Interviewer: A histidine sits at the end of a target helix, against a loop of the binder. The target is the filamentation induced by cAMP protein Fic from Desulfitobacteriaceae, and the binder is a 64-residue minibinder.

The target sequence is MSKIRSILDQQYPHFDHEKYPTVYEKAAMLWYFLTKNHCFVDGNKRVGFYAASILLKINGYSDNVDDDEAYAKAIQISCSQLTGKALDTYILELSHWLKERFPK

The starting binder is MNWEELIKDIKESKDPLIVAKIFVYLLEEAIKYNFSKISKEFQEELKNLLEKMKELVKELEEKQ

Co-folded model of the target and the binder:
Amino acid sequence: MSKIRSILDQQYPHFDHEKYPTVYEKAAMLWYFLTKNHCFVDGNKRVGFYAASILLKINGYSDNVDDDEAYAKAIQISCSQLTGKALDTYILELSHWLKERFPK
Amino acid sequence: MNWEELIKDIKESKDPLIVAKIFVYLLEEAIKYNFSKISKEFQEELKNLLEKMKELVKELEEKQ
């Protein structure tokens, strides 16, 4: 957990781990920023979701996400243009989306 | 999960080395600290993915 945060702090120095305290919020942040900053809109839409899934599953959460549903969410992320508080709100909403689909 | 598709997608990403390194860190943490909490089948999947991801990092570093 801490090593993943350290890598993300190097790439995204404005993200404070206090802002995203739960594993769901960290998974959402990881998904969003891998998608926006390291992936092209027209390809590799699932990389962020796979990273989020691995993070959640290694922490003991299990998924019941349909691949088409995850793909649709990834497209929404890819097409988004959010900054500031709107982005913060979106990350929290994405974490709730994950929580509903990765229960303990 | 389709690990072959994941590897292809990482190679086609904007920053494939950074992404591959993030996955290596995720997978090493899983194997070292969390394996008792996940199924044996998923453990084997993660070990295989880690090997593939380390090879990808090596390839990408050699291409710089």
């Amino acid at each position: 957990m801490s090593k993943i945060r350290s890598i993300l702090d190097q790439q995204y120095p404005h993200f404070d781990h206090e802002k995203y305290p739960t594993v769901y919020e960290k998974a959402a942040m990881l998904w969003y920023f891998l998608t926006k900053n390291h992936c092209f809109v027209d390809g590799n839409k699932r990389v962020g979701f796979y990273a989020a899934s691995i993070l959640l599953k290694i922490n003991g959460y299990s998924d019941n996400v349909d691949d088409d549903e995850a793909y649709a969410k990834a497209i929404q992320i890819s097409c988004s243009q959010l900054t500031g508080k709107a982005l913060d709100t979106y990350i929290l909403e994405l974490s709730h989306w994950l929580k509903e689909r990765f229960p303990k | 999960m389709n690990w072959e598709e994941l590897i292809k997608d990482i190679k086609e990403s904007k920053d494939p080395l950074i992404v591959a390194k993030i996955f290596v860190y995720l997978l090493e943490e899983a194997i070292k600290y969390n394996f008792s909490k996940i199924s044996k089948e998923f453990q084997e999947e993660l070990k295989n993915l880690l090997e593939k991801m380390k090879e990808l990092v090596k390839e990408l570093e050699e291409k710089q």

What surrounds that histidine?

Designer: Beyond target H38 lie a polar patch at N44 and R46 and a largely hydrophobic surface running from V47 to I58. All structures and effects here come from computation, with nothing measured by experiment.

Interviewer: Briefly, for the opening step: binder mutations L26→I and A30→G, and predicted binding?

Designer: They improve it, giving a new working design. In helix 2, position 26 trades target I4, A51 and I54 for L30 and L55, while glycine 30 only grazes target I58. Binder I22 and Y25 gain target L8, and binder L46 reaches I58. The helix may settle better, though neither mutation can be credited alone.

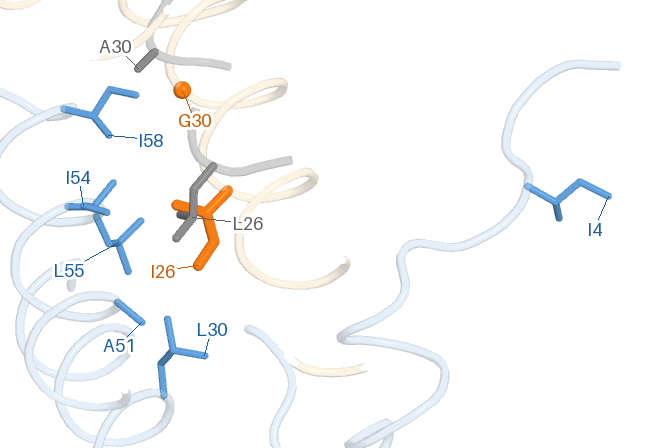
L26→I and A30→G near target L30, I54, L55 and I58, with old side chains gray, new ones orange and target residues blue. Here and below, any dashes link polar atoms that lie close in one sampled model; a bond that most other predictions lack is treated as absent in the text.

Interviewer: True or false: with P16→S, I18→F and I38→M, the binder is predicted to bind less well than the working design.

Designer: False; it should bind about as well, and the working design stays. The larger ring at 18 keeps target H38 and exchanges Q11 for I7 and F33, but binder I22 and Y25 lose target L8, perhaps offsetting that. Position 38 still meets target I58, and 16 has no stable contact either way.

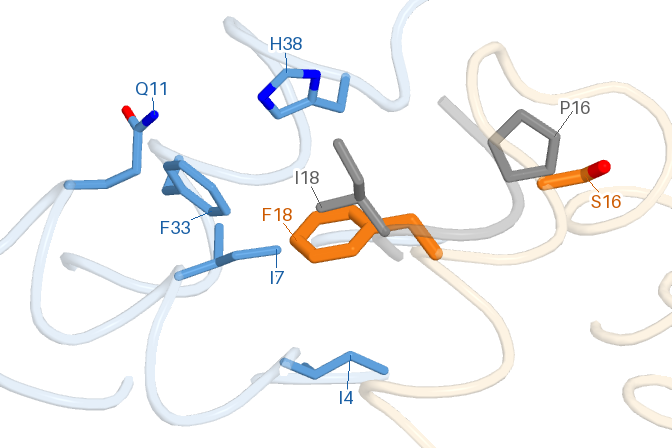
I18→F and P16→S, with target I7, Q11, F33 and H38.

Interviewer: If the binder carried S13→V, D15→G and E29→M, would its predicted binding get stronger?

Designer: Yes, it would, and all three are kept. Loop position 13 moves from target C39 to H38 and V47, suitable neighbors for valine. Methionine 29 finds target K3 and I4, where glutamate had no lasting partner. Glycine 15 gives up its hydrogen bonds to target H38, while binder K14 gains one involving the backbone.

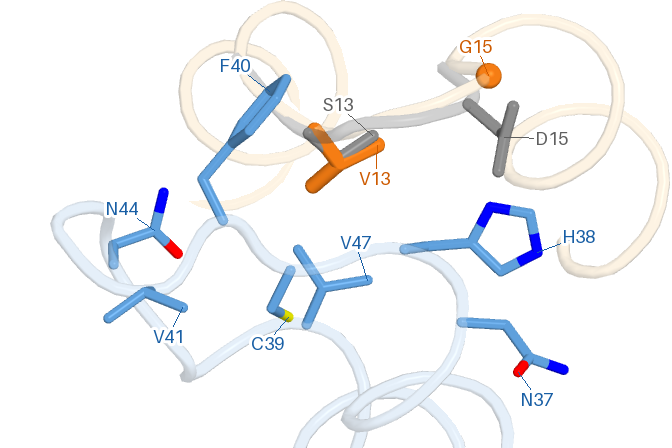
S13→V and D15→G, with target H38, C39 and V47.

Interviewer: Do D9→Q, F42→Y and L46→Y do anything to predicted binding at all?

Designer: Not really, so none is kept. Glutamine 9 in helix 1 loses the salt bridge to target R46 but hydrogen-bonds to the backbone of target G43. In helix 3, position 42 lets go of target K57, while tyrosine 46 touches both K57 and I58. The exchanges may cancel.

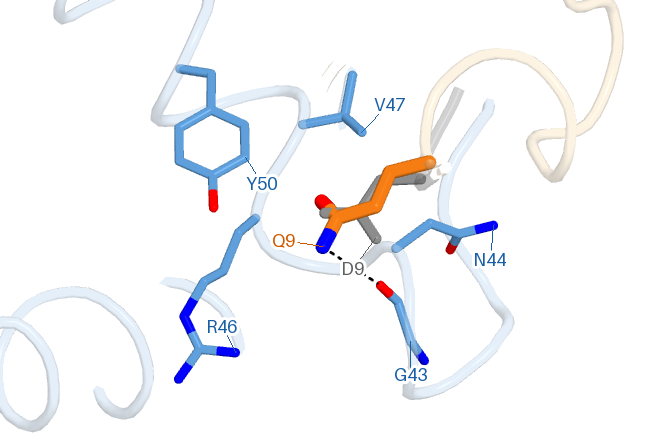
D9→Q, with target G43, N44 and R46.

Interviewer: Would K14→I and V19→I help or hurt the modelled interaction?

Designer: Hurt, badly, so we keep the working design. Isoleucine 14 preserves the hydrogen bonds to target H38 but loses target F40. Position 19 still touches H38, while binder V13 no longer does. Bulkier branching may crowd this corner, though the contact changes are modest for such a drop.

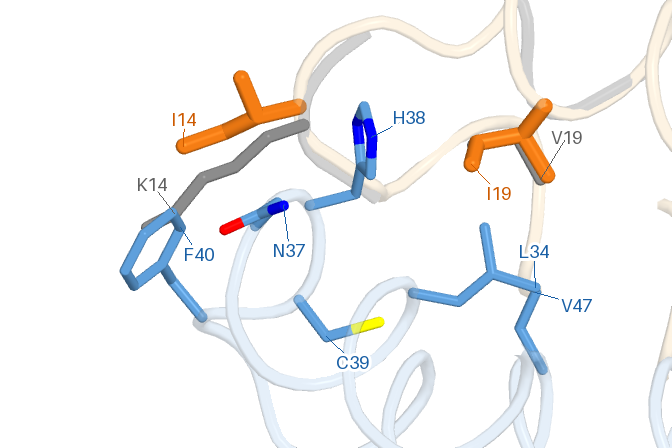
K14→I and V19→I, with target H38 and F40.

Interviewer: Are K21→E, F23→D and F42→N likely to strengthen binding?

Designer: No, they probably weaken it greatly, and are discarded. The binder has no reliable predicted placement, so its new contacts are unknown. Previously F23, in helix 2, lay against target V47, Y50, A51 and I54, F42 touched target K57, and K21 brushed target I7. A charge in that hydrophobic site at 23 is a plausible culprit.

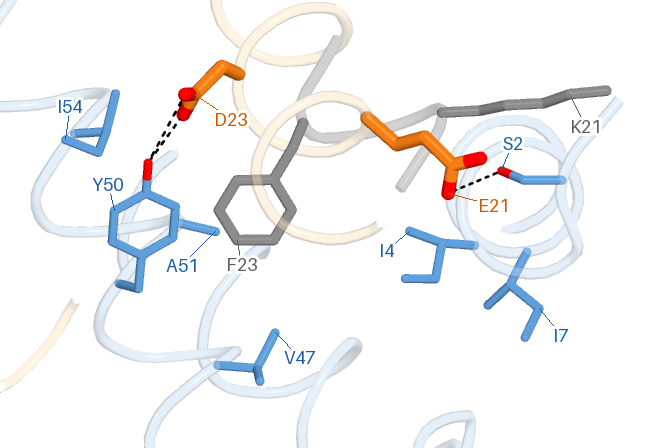
F23→D and K21→E, with target I7, V47, Y50, A51 and I54.

Interviewer: Briefly: F23→L and I26→W, and predicted binding?

Designer: They impair it severely and are dropped. Again the placement is uncertain. Leucine is hydrophobic but may not fill the space of the ring at 23, and tryptophan may be too large where isoleucine 26 meets target L55.

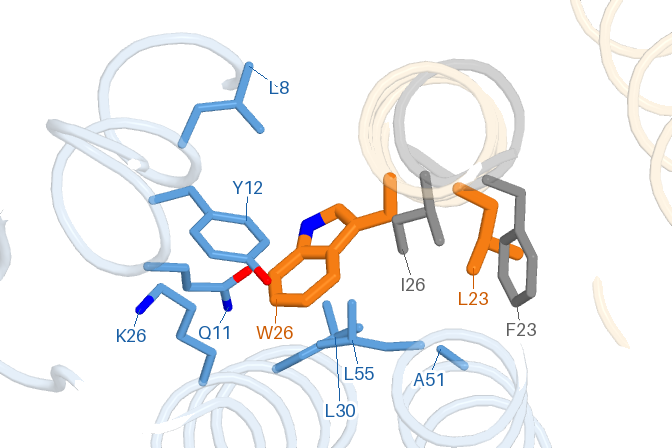
I26→W and F23→L, with target L30, A51 and L55.

Interviewer: True or false: with L6→D and F23→L, predicted binding falls below that of the working design.

Designer: True, far below, so neither stays. No trustworthy bound arrangement emerges. Binder L6 had rested on target Y50, a ring poorly suited to aspartate's charge. Leucine 23 appears again, but with another disruptive partner, so its own effect remains unresolved.

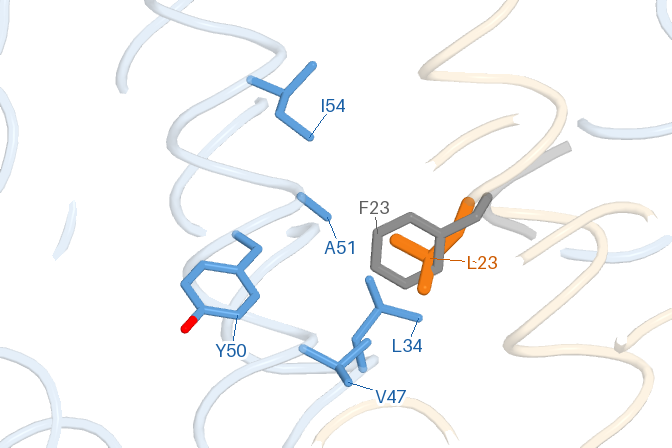
F23→L, with target V47, Y50, A51 and I54.

Interviewer: If the binder carried F23→A, I26→F and Y33→E, would it be expected to bind more strongly?

Designer: No, much more weakly, and the working design stands. The model cannot place it with confidence. Alanine removes the ring at 23, and adding one at 26 evidently does not rescue this combination. Glutamate 33 also replaces a tyrosine that touched the target's M1.

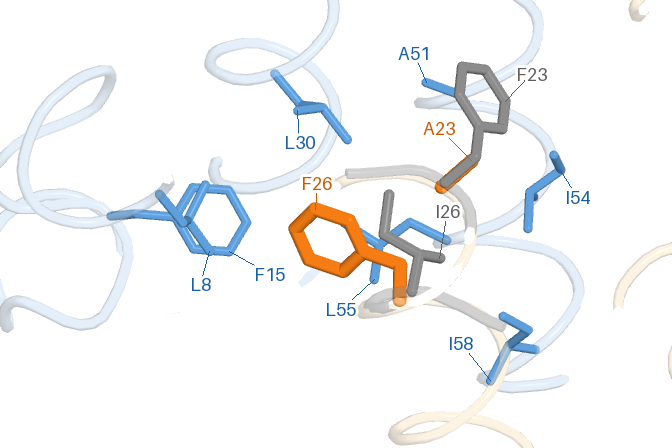
I26→F and F23→A, with target A51, I54 and L55.

Interviewer: Do G15→D and Y25→F do anything to computed binding?

Designer: Yes, they weaken it sharply and are left out. Aspartate 15 recovers its hydrogen bonds to target H38, but binder K14 loses one and V13 slips from H38 to target C39. Phenylalanine 25 keeps target K3 and I7 and adds I4. The loop may need glycine's flexibility, although the missing hydroxyl at 25 could also matter.

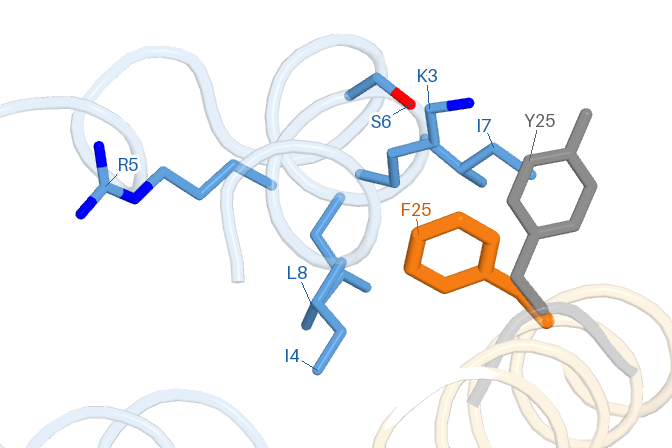
Y25→F, with target K3, I4 and I7.

Interviewer: Would E5→W and K14→M help or hurt the predicted interaction?

Designer: Hurt, so they are not adopted. Tryptophan 5 forfeits helix 1's glutamate bridge to target R46 and finds no steady replacement, and binder M1 loses target Y50 and S53. Methionine 14 keeps lysine's contacts with target H38 and F40. The visible losses point to helix 1, but removing lysine's charge may contribute.

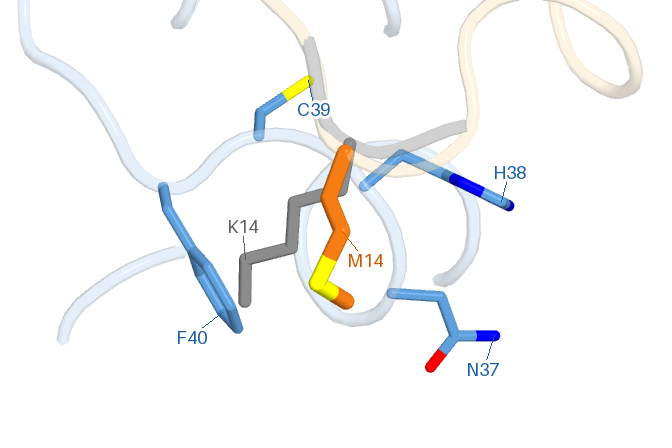
K14→M, with target H38 and F40.

Interviewer: Are W3→I and I38→M likely to strengthen binding?

Designer: Yes, likely, and both enter the working design. Position 3 gives up target I54, which binder I26 now touches. Methionine 38, in a loop, stays on target I58; binder M29 joins it, and binder N34 hydrogen-bonds to that residue's backbone. Removing the bulky tryptophan may let helix 2 sit closer. I38→M was in a neutral combination earlier, so its share is unclear.

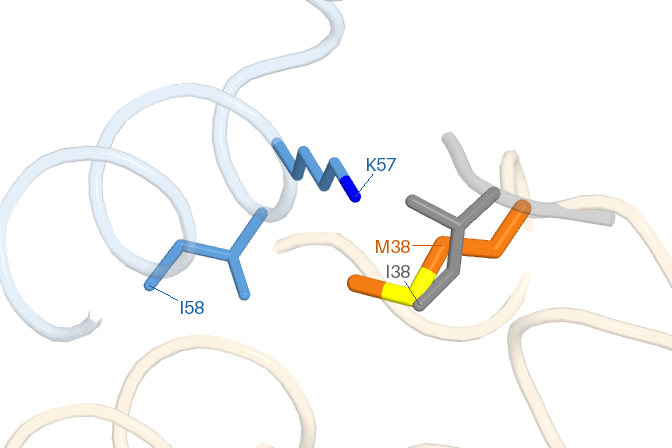
I38→M, with target K57 and I58.

Interviewer: Briefly: L6→W and D9→A, and predicted binding?

Designer: Essentially no effect, and the working design is unchanged. Tryptophan 6 covers target I54 as well as Y50, while alanine 9 loses the bridge to target R46 and barely reaches N44. Extra hydrophobic contact may compensate, and that bridge again looks dispensable.

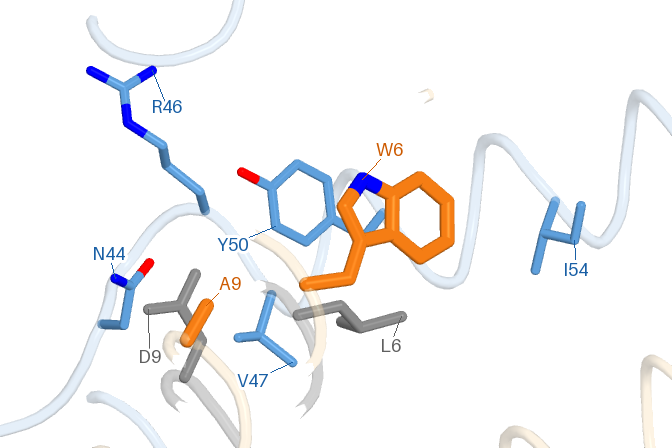
D9→A and L6→W, with target N44, R46, Y50 and I54.

Interviewer: True or false: with L27→R and L46→A, the binder is expected to bind less well.

Designer: True, much less well, so both are rejected. Alanine 46 no longer reaches target I58, and position 27 goes from skimming target I54 to skimming I58. The whole binder shifts, with V13 losing target V47 and I18 losing target I7. These leucines may support the binder's own helical packing.

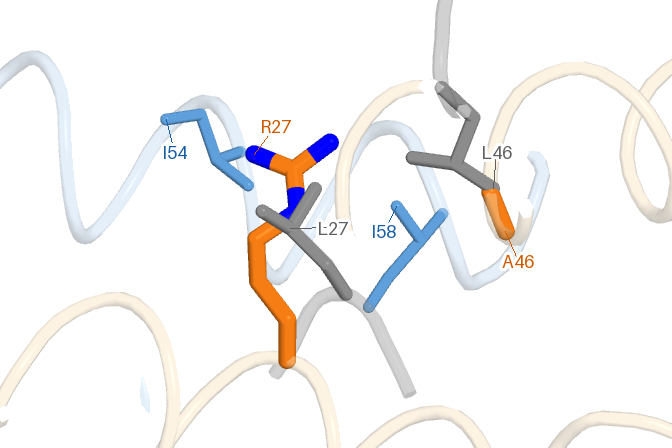
L46→A and L27→R, with target I54 and I58.

Interviewer: If the binder carried D9→E and K14→V, would modelled binding get stronger?

Designer: No, it would weaken greatly, and neither is retained. Valine 14 still touches target H38 but loses its hydrogen bonds there, along with target F40. Glutamate 9 keeps the negative charge yet loses target R46 and N44. Since other replacements at 9 were tolerated, I suspect position 14 more.

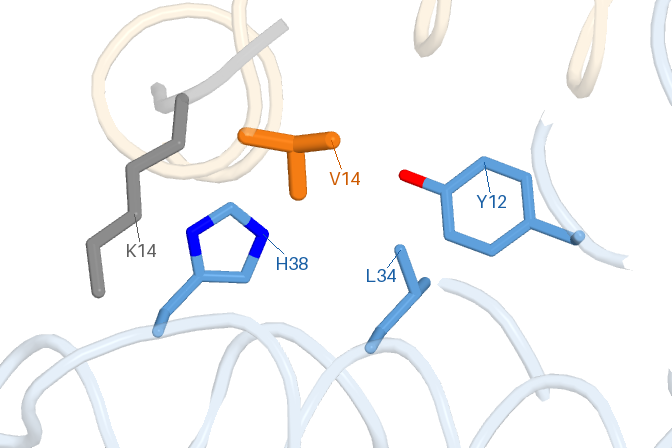
K14→V near target L34 and H38, with the old binder laid onto the new pose.

Interviewer: Do D9→T, K14→L and N34→S change predicted binding at all?

Designer: Yes, they weaken it heavily, and we keep the working design. Threonine 9 loses target R46 and N44. Leucine 14 loses target F40 and the backbone-to-backbone bond with H38, and the shorter serine 34 loses the bond to target I58. The binder shifts, perhaps because several polar anchors go together.

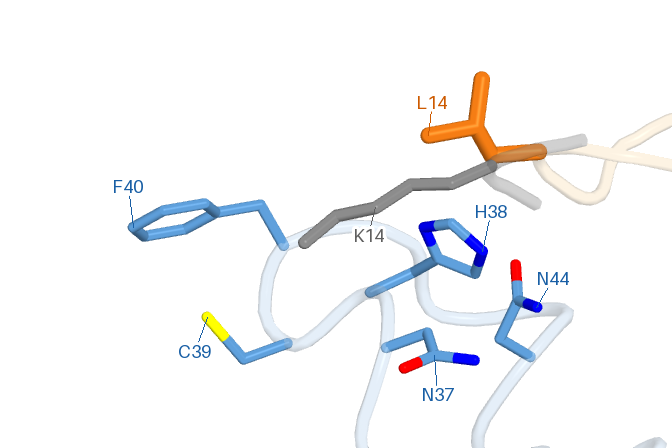
K14→L, with target H38 and F40.

Interviewer: Would D9→N and V19→T help or hurt, according to the predictions?

Designer: Hurt, so they are set aside. Asparagine 9 holds target N44 but lacks the charge for a salt bridge with R46. Threonine 19, similar to valine in shape but polar, only brushes target H38, and binder K14 loses a hydrogen bond there. Loosening around the histidine may be the cost.

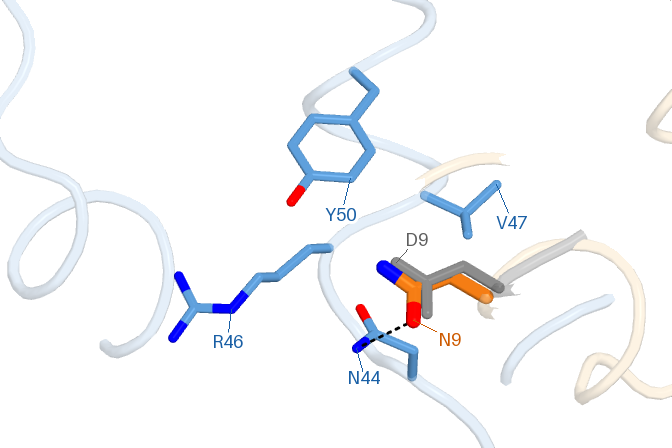
D9→N, with target N44 and R46.

Interviewer: Are G15→A and I18→L likely to strengthen binding?

Designer: No, they probably weaken it, and are not kept. Leucine 18 retains target Q11 but loses I7. Alanine 15 touches target H38 as lightly as glycine, yet binder K14 loses a hydrogen bond to it, as happened with aspartate 15. That fits a loop favoring glycine, without isolating the cause.

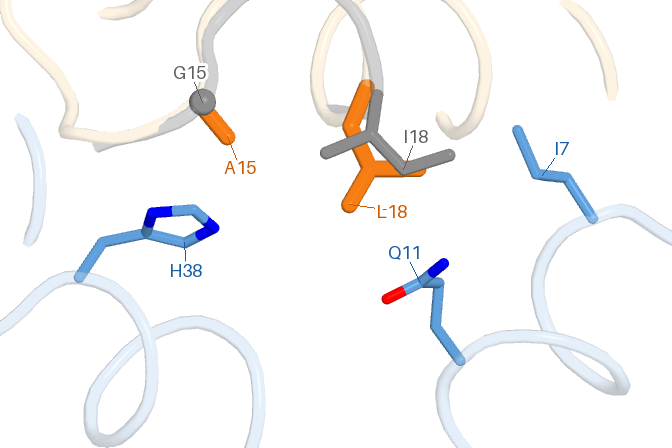
I18→L and G15→A, with target I7, Q11 and H38.

Interviewer: Which design comes out best overall?

Designer: The one carrying W3→I, S13→V, D15→G, L26→I, E29→M, A30→G and I38→M. It is predicted to bind far better than the start, with a confidently modelled interface.

Its sequence is MNIEELIKDIKEVKGPLIVAKIFVYILEMGIKYNFSKMSKEFQEELKNLLEKMKELVKELEEKQ

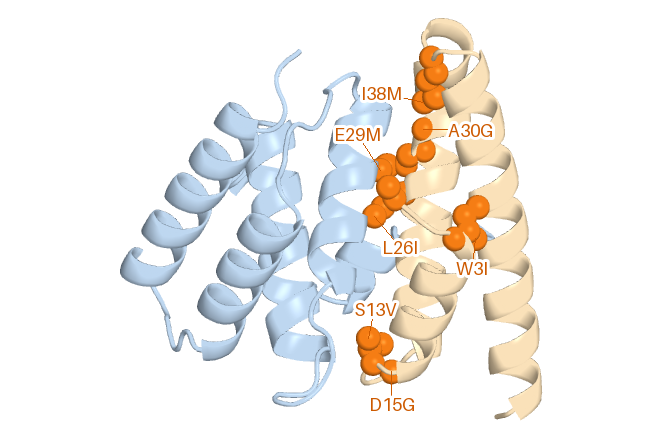
The final complex, with the target pale blue, the binder pale orange and side chains that differ from the start as orange spheres.

Interviewer: So what does this target want from a binder?

Designer: The predictions favor hydrophobic coverage with a closely fitted loop, though mutations always came in groups, so individual preferences are inferences. Binder F23 supplies a ring against target V47, Y50, A51 and I54, beside a medium-sized isoleucine at 26 on target I54 and L55. Binder I18, I22 and Y25 cover the target helix around I7. Nonpolar M29, M38, F42 and L46 surround target I58, whose backbone bonds to binder N34.

At target H38, they favor binder V13, K14, G15 and V19, with lysine 14 making backbone hydrogen bonds and reaching target F40. Binder E5 and D9 pair with target R46, although 9 can vary in some combinations.

The changes to avoid, on these predictions, are shrinking 23, placing a large ring at 26, putting hydrophobic residues at 14, giving 15 a side chain, and charging hydrophobic positions such as 6, 23 and 27.